# Designing a minibinder against cytochrome b-c1 complex subunit 7

The target is cytochrome b-c1 complex subunit 7.

Target sequence: MALLRLGNRLWLNFCKSYQASVVSSLNQYGLKYDDIKVEDEDYQKALSRMSPEELQLRARRFKRAFDIDVKRKYLPEDLQKLQQPLEPYATKLIDDAKERRIEREILNTYN

Starting binder sequence: SEHQMIFQSWKSLISKIQQILGLRIILKPIRNFAKKGLLKGYMTDEQVDDLIDYIEERIDELFEEIYEENQ

Here is the predicted structure of the unmutated complex.
Amino acid sequence: MALLRLGNRLWLNFCKSYQASVVSSLNQYGLKYDDIKVEDEDYQKALSRMSPEELQLRARRFKRAFDIDVKRKYLPEDLQKLQQPLEPYATKLIDDAKERRIEREILNTYN
Amino acid sequence: SEHQMIFQSWKSLISKIQQILGLRIILKPIRNFAKKGLLKGYMTDEQVDDLIDYIEERIDELFEEIYEENQ
């Protein structure tokens, strides 16, 4: 008897549990979800359109997180509670860059 | 120019650090869920082991790249 695929409700609970674990890890390092997205062409374009101040804040988050990771520690619990890991800062810029790239690729196909 | 090369080197370092941290964040729950049997029905044990090995190898490669670029 083959094992049946889990139902939609169990799958949704699995996804929520996985997301919660990722959010917990983001808090432990003081990172945002937008920090760990794949750095593809669209992401790199989005970074080029960010202000120097925003880029500096992003770099400081990575430096702190890397230091914590090397020391095998986490942010203190009270600081973890202050994190806003799901607050977007690059999502719109990434989506805009992707839309423009796809449009350009379509136009180049007809030329 | 030397200023553009230094800026690009710094961007490259930050990008590799971001990738390492992102991979560690993703890997941790995968290991935990596999240990608890929560991936059964979605992935075989072999598929899980292959995924973990791939992620660990990528992390090692990124550390090697950082080391080589800062020699």
């Amino acid at each position: 008897m083959a094992l049946l695929r889990l139902g939609n409700r169990l799958w949704l609970n699995f996804c929520k549990s996985y997301q919660a674990s990722v959010v917990s890890s983001l808090n432990q390092y003081g990172l945002k979800y937008d920090d760990i997205k794949v750095e593809d062409e669209d992401y790199q374009k989005a970074l080029s359109r960010m202000s120097p101040e925003e880029l500096q804040l992003r770099a400081r988050r990575f430096k702190r997180a890397f230091d914590i990771d090397v020391k095998r520690k986490y942010l203190p619990e009270d600081l973890q509670k202050l994190q806003q890991p799901l607050e977007p800062y690059a999502t719109k810029l990434i989506d805009d860059a992707k839309e423009r790239r796809i449009e350009r690729e379509i136009l180049n196909t007809y030329n | 120019s030397e200023h553009q090369m230094i800026f690009q080197s710094w961007k490259s370092l930050i990008s590799k650090i971001q990738q390492i941290l992102g991979l560690r964040i993703i890997l941790k729950p995968i290991r935990n869920f596999a240990k608890k049997g929560l991936l059964k029905g979605y992935m075989t044990d072999e598929q899980v082991d292959d995924l973990i090995d791939y992620i660990e190898e990528r992390i090692d490669e990124l550390f090697e790249e950082i080391y080589e670029e800062n020699q």

All structures and binding effects here are computed estimates that would take experiments to confirm.

## Polar contacts along the binder's first helix

The first step is S15N+Q18Y+R24E. In the starting design, our first parent, binder S15 hydrogen-bonds to target E39, binder Q18 to the backbone of target D35 and K37, and binder R24 forms a salt bridge with target D69. Basically, the trio pushes predicted binding downward. No reliable bound structure emerges, but plausibly glutamate repels the target's aspartate and tyrosine cannot reproduce glutamine's backbone bonds.

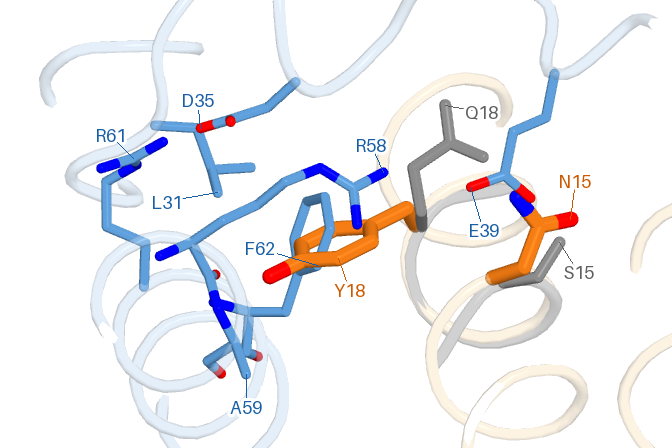
Q18Y and S15N overlaid on the parent's pose near target D35, E39 and F62, with old side chains gray, new ones orange and target residues blue. Only one of the repeated predictions is pictured each time, with dashes for its possible hydrogen bonds; the text counts only contacts that most of the models share.

Next comes R24Q+I25V+K28Y. Beside the salt-bridging arginine, binder I25 rests against target V22, S25, Y29 and I36, while binder K28 hydrogen-bonds to target Q28 and Y74. For this variant, we'd expect weaker binding than the parent's. Its placement is uncertain, though losing a charge pair and shortening a packed side chain could both contribute.

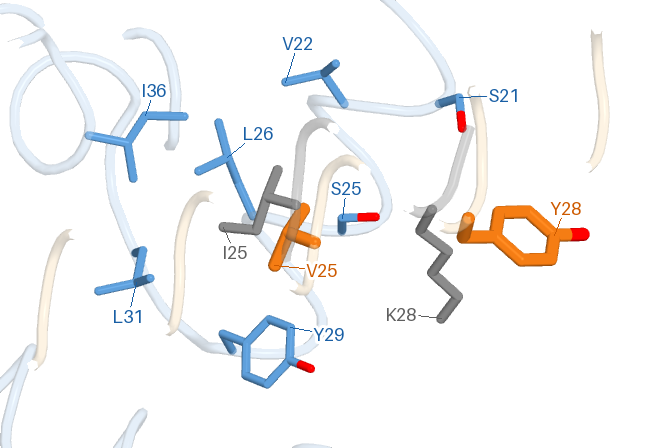
I25V and K28Y overlaid on the parent's pose near target V22, S25, Y29 and I36.

## The target's aromatic patches

In I26L+F33Y+Y42S, the outgoing binder residues have distinct jobs: I26 hydrogen-bonds through its backbone to target Y18, F33 lies against target F14, S17 and Y18, and Y42 meets target W11. The combination seems, in the prediction, to hurt binding. There is no dependable pose to inspect, but serine is probably too small to cover the target's tryptophan.

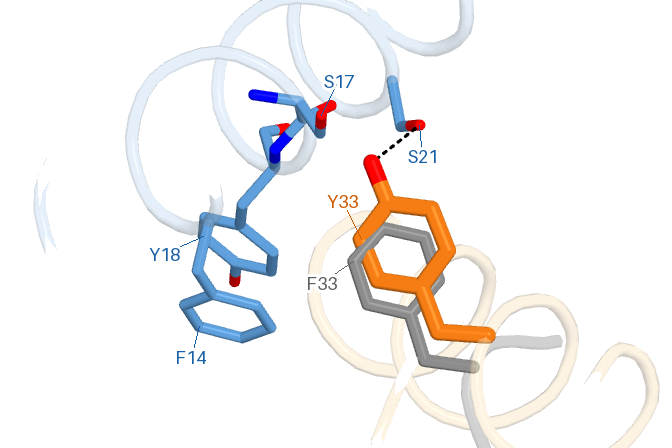
F33Y beside target F14, S17, Y18 and S21.

L21V alone alters a leucine nestled among target L31, A65, F66 and D69. What it does, basically, is reduce predicted binding, leaving no clear docking arrangement. Valine is shorter, branches nearer the backbone and favors helices less, so hydrophobicity alone is probably insufficient here.

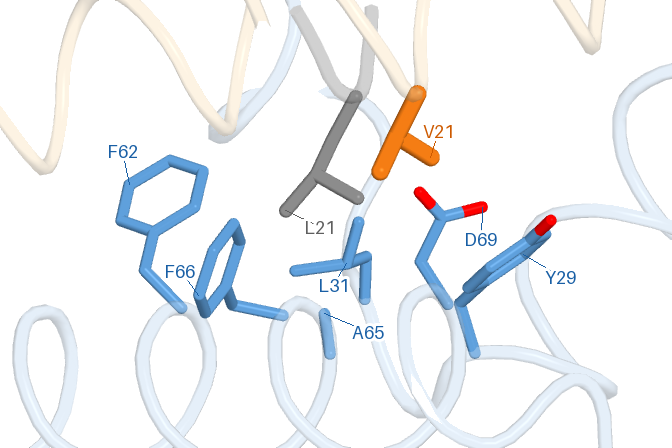
L21V among target L31, F62, A65, F66 and D69.

F33L removes the binder ring that lies against target F14, S17 and Y18. With it, the modelled binder may well hold the target just as before, and the parent stays. Leucine keeps only target F14, the backbone bond from binder I26 to target Y18 disappears, and binder P29 gains target V22. The ring appears dispensable when leucine stands in.

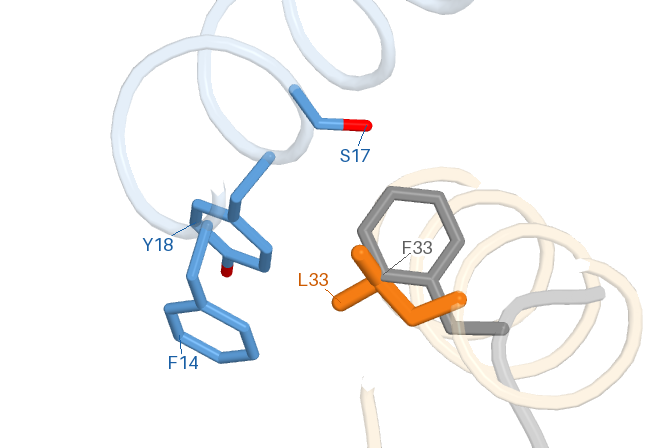
F33L beside target F14, S17 and Y18.

## The target helix from Y18 to Y29

K28M+P29L+F33M replaces that same ring, the lysine bonded to target Q28 and Y74, and a proline touching target Y18 and S21. Modelled together, these substitutions appear to impair binding. Leucine might crowd the proline's site, but without a trustworthy structure the cause stays open.

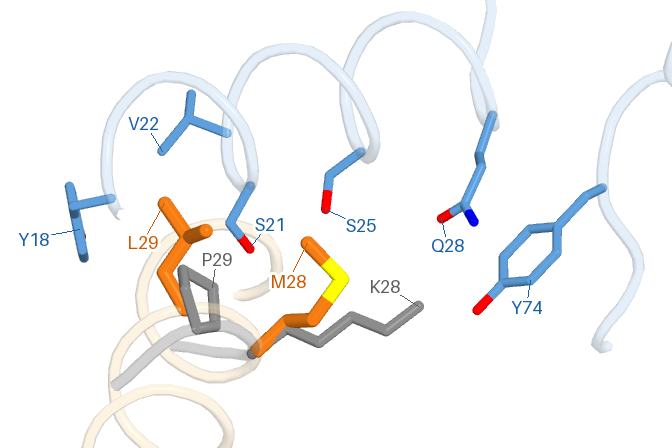
P29L and K28M overlaid on the parent's pose near target Y18, S21, Q28 and Y74.

P29T changes only the proline against target Y18 and S21. Basically, predicted binding goes nowhere, so the substitution is set aside. Threonine still touches target Y18 but loses target S21, while binder K28 picks up target Y29. Removing a proline often helps a helix, though any such benefit may be offset here by altered packing.

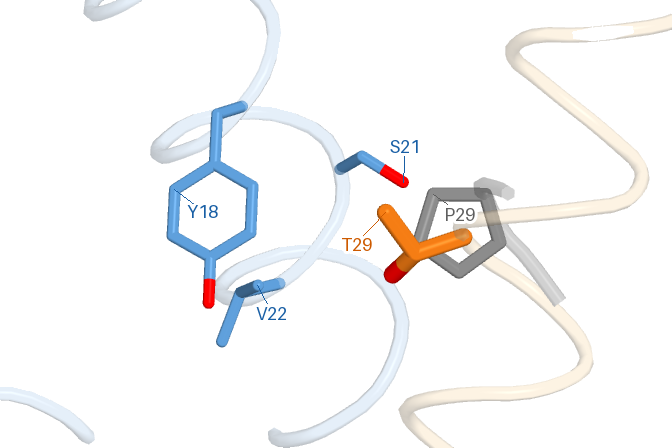
P29T beside target Y18, S21 and V22.

K28N shortens and neutralizes the side chain that hydrogen-bonds to target Q28 and Y74. For this variant, we'd expect much stronger binding than the parent's, and it becomes the new parent. The asparagine only grazes target S25, Y29 and Y74, so its own contacts do not explain the gain. Nearby, binder I25 trades target V22 for L31, and binder P29 reaches target V22. Binder L21 also shifts from target F66 and D69 to F62, but it did that in both neutral steps too. Perhaps removing the long lysine lets the helix seat better.

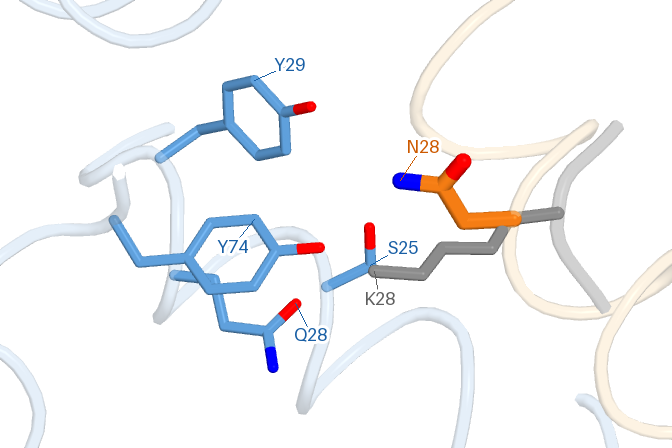
K28N near target S25, Q28, Y29 and Y74.

## The hydrophobic center and its flanks

L21I+Y42F+F63L changes the leucine now against target L31, F62 and A65, the loop tyrosine on target W11 and F14, and a second-helix phenylalanine on target F66. The prediction suggests that this set hurts binding badly, and it yields no convincing pose. Isoleucine branches near the backbone, as valine does, making L21I a reasonable suspect, although its effect is not isolated.

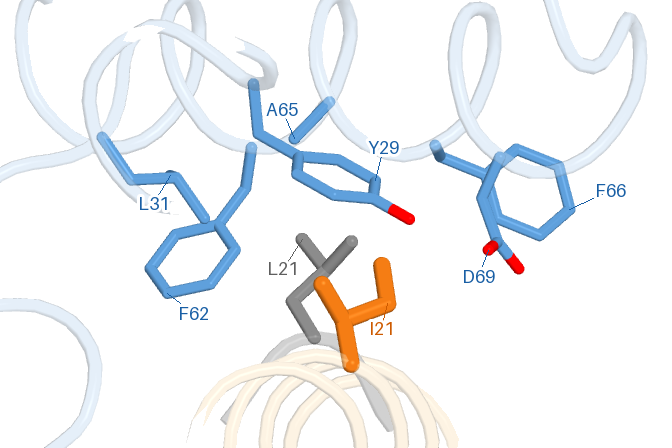
L21I among target L31, F62, A65 and F66.

L21M+P29Q+F33V revisits that leucine, along with the proline on target Y18, S21 and V22 and the phenylalanine on target F14, S17, Y18 and S21. What the set does is sharply reduce computed binding. Methionine touches target Y29, L31, A65 and D69 but misses F62. Glutamine adds hydrogen bonds to target S21 and S25, while valine makes no lasting contact. The new polar bonds apparently cannot repay the lost hydrophobic packing, perhaps because they must displace bonds to water.

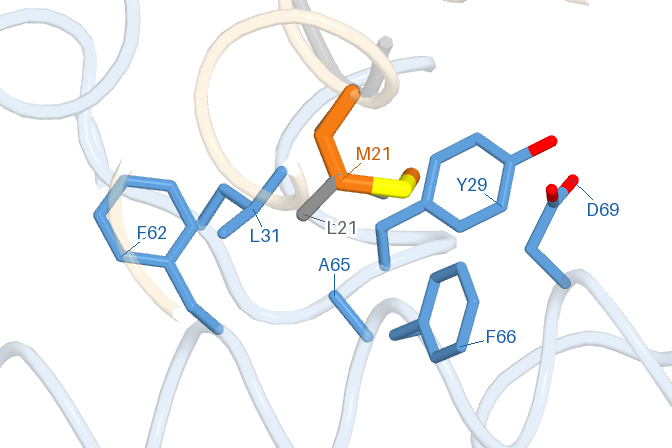
L21M among target Y29, L31, F62, A65 and D69.

W10Y+N32D+Y42F alters two first-helix residues with no stable hold on the target, plus the tyrosine on target W11 and F14. Modelled as a group, they appear to enhance binding, and all three pass into the parent. Binder Y10 now packs against and hydrogen-bonds to target K63, binder F42 keeps both aromatic partners, and binder D32 remains unengaged. The added contact with the lysine is an attractive explanation, but the credit cannot be divided.

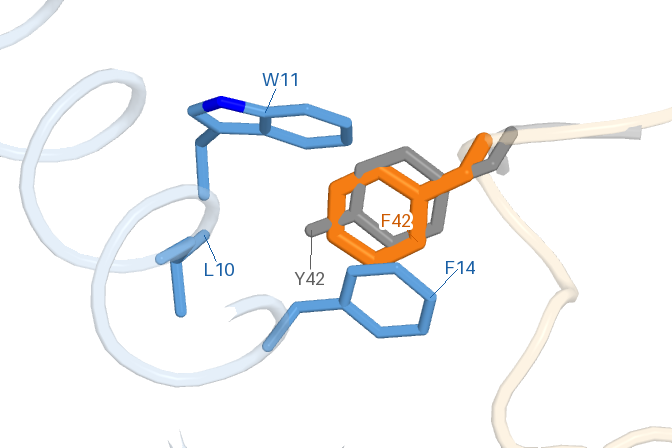
Y42F beside target L10, W11 and F14.

I14F+G22N+P29N replaces an isoleucine on target F62, a glycine just brushing target I36, and the proline on target Y18, S21 and V22. Basically, this pushes predicted binding steeply downward. The phenylalanine meets target A59 and K63 instead of F62. Binder N22 bonds to the backbone of target I36, and binder N29 bonds to target S21 but lacks the proline's packing. Binder I20 and I25 also lose target F66 and L31, respectively. Again, trading nonpolar contact for hydrogen bonds looks costly.

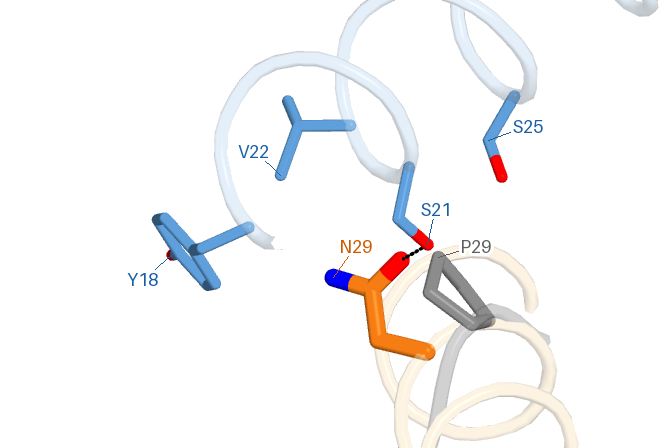
P29N beside target Y18, S21, V22 and S25.

S12K+P29T+F33L changes a serine with no consistent target partner, together with the proline and phenylalanine that share target Y18. With these substitutions, the binder may well bind more avidly, according to the prediction, and this variant becomes the parent. Binder T29 rests on target Y18 and V22, and binder L33 on target F14, S17 and Y18, while binder K12 stays unengaged. Elsewhere, binder D32 gains a hydrogen bond to target S21 and binder F63 reaches target V70, although binder I26 and I30 let go of target Y18. P29T and F33L were each neutral in the starting design, so the gain could reflect their pairing, the changed background or the new lysine.

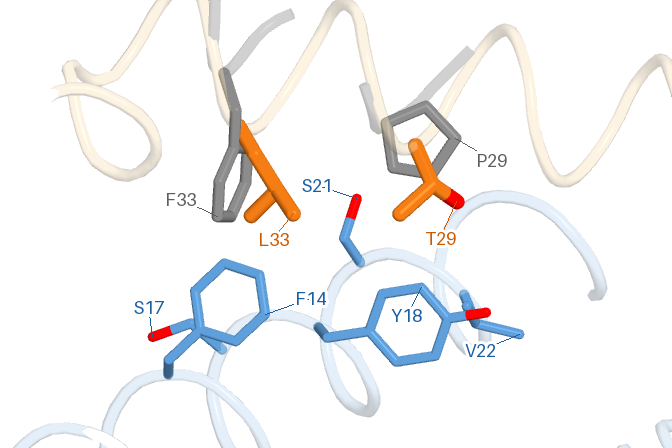
F33L and P29T against target F14, S17, Y18, S21 and V22.

## Around target L31 and F62

I14Y+L21D+D32E changes the isoleucine on target F62, the leucine among target L31, F62 and A65, and the aspartate bonded to target S21. For this variant, we'd expect far weaker binding than the parent's. Its bound geometry is unresolved, but burying a charge in the leucine's nonpolar site would probably be expensive.

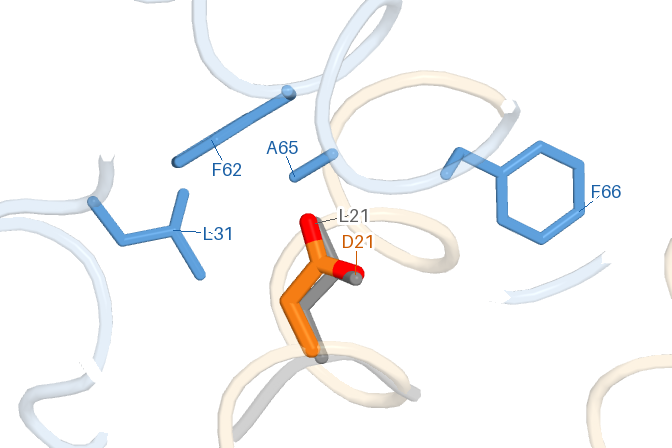
L21D overlaid on the parent's pose among target L31, F62, A65 and F66.

I25Y+L39F+F42M replaces the isoleucine surrounded by target S25, L26, Y29, L31 and I36, and two binder loop residues that together cover target W11 and F14. The computed verdict is that this seems to hurt binding severely. No credible pose results. Tyrosine may be too bulky for the isoleucine's niche, though the loop substitutions could also matter.

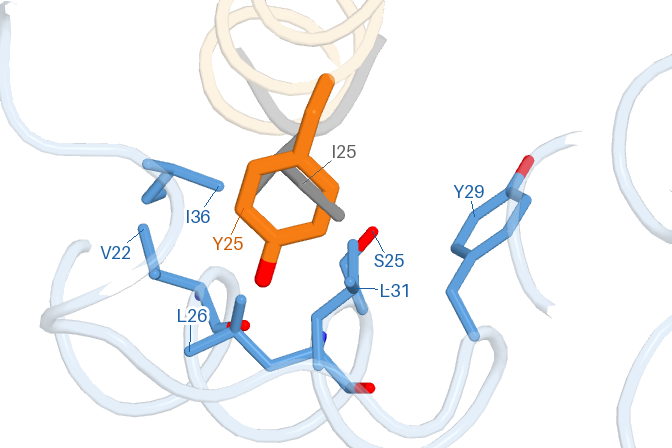
I25Y overlaid on the parent's pose among target S25, L26, Y29, L31 and I36.

L21D+I25V+F63H changes the leucine and isoleucine that share target L31, and the phenylalanine on target F66 and V70. When modelled, the combination appears to impair binding greatly, and the parent stands. The binder cannot be placed with confidence, plausibly because each substitution takes nonpolar surface away from the center of the interface.

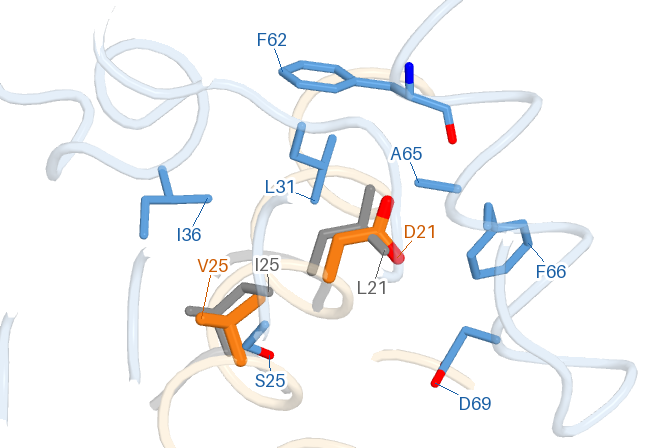
I25V and L21D overlaid on the parent's pose near target L31, I36, F62 and A65.

## The whole interface

The best design carries W10Y+S12K+K28N+P29T+N32D+F33L+Y42F. It is predicted to bind far better than the starting design, with a confidently modelled interface.

Final sequence: SEHQMIFQSYKKLISKIQQILGLRIILNTIRDLAKKGLLKGFMTDEQVDDLIDYIEERIDELFEEIYEENQ

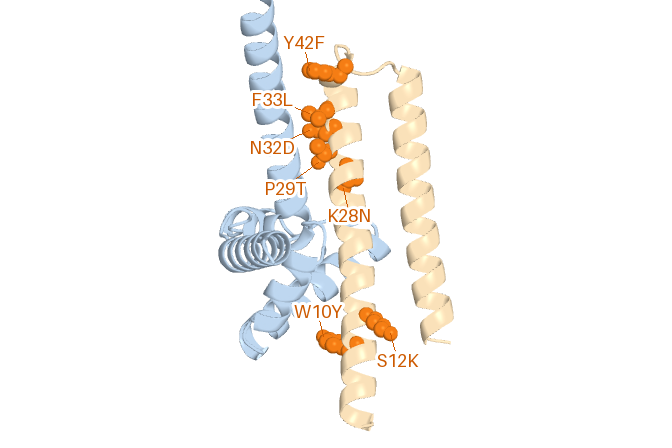
The final complex, with the target pale blue, the binder pale orange and side chains that differ from the start as orange spheres.

The predictions favor a closely fitted hydrophobic stripe along the binder's first helix. Binder I14, I17, I20, L21 and I25 cover the surface formed by target L31, I36, F62, A65 and F66, supported by binder F63 from the second helix. The case for leucine at binder position 21 is the clearest: valine alone lowers predicted binding, and every combination replacing the leucine fares poorly too. At the target's W11, F14 and Y18 patch, the favored design uses nonpolar binder L33, L39 and F42, with phenylalanine also acceptable at position 33 and a compact threonine or proline at 29.

Around these patches, the predictions favor asparagine over lysine at binder position 28, the only gain traced to a single substitution. In the final model it hydrogen-bonds to target Y29. The favored design also keeps binder S15 on target E39, binder Q18 on the backbone of target D35 and K37, and binder R24 on target D69. It adds binder Y10 on target K63 and binder D32 on target S21, although these five positions were only varied in groups.

The predictions argue against charge or branching near the backbone at binder position 21 and, more tentatively, against resizing binder I25, enlarging binder I14 or removing the positive charge at binder position 24. They also disfavor extra hydrogen bonds that come at the expense of hydrophobic packing.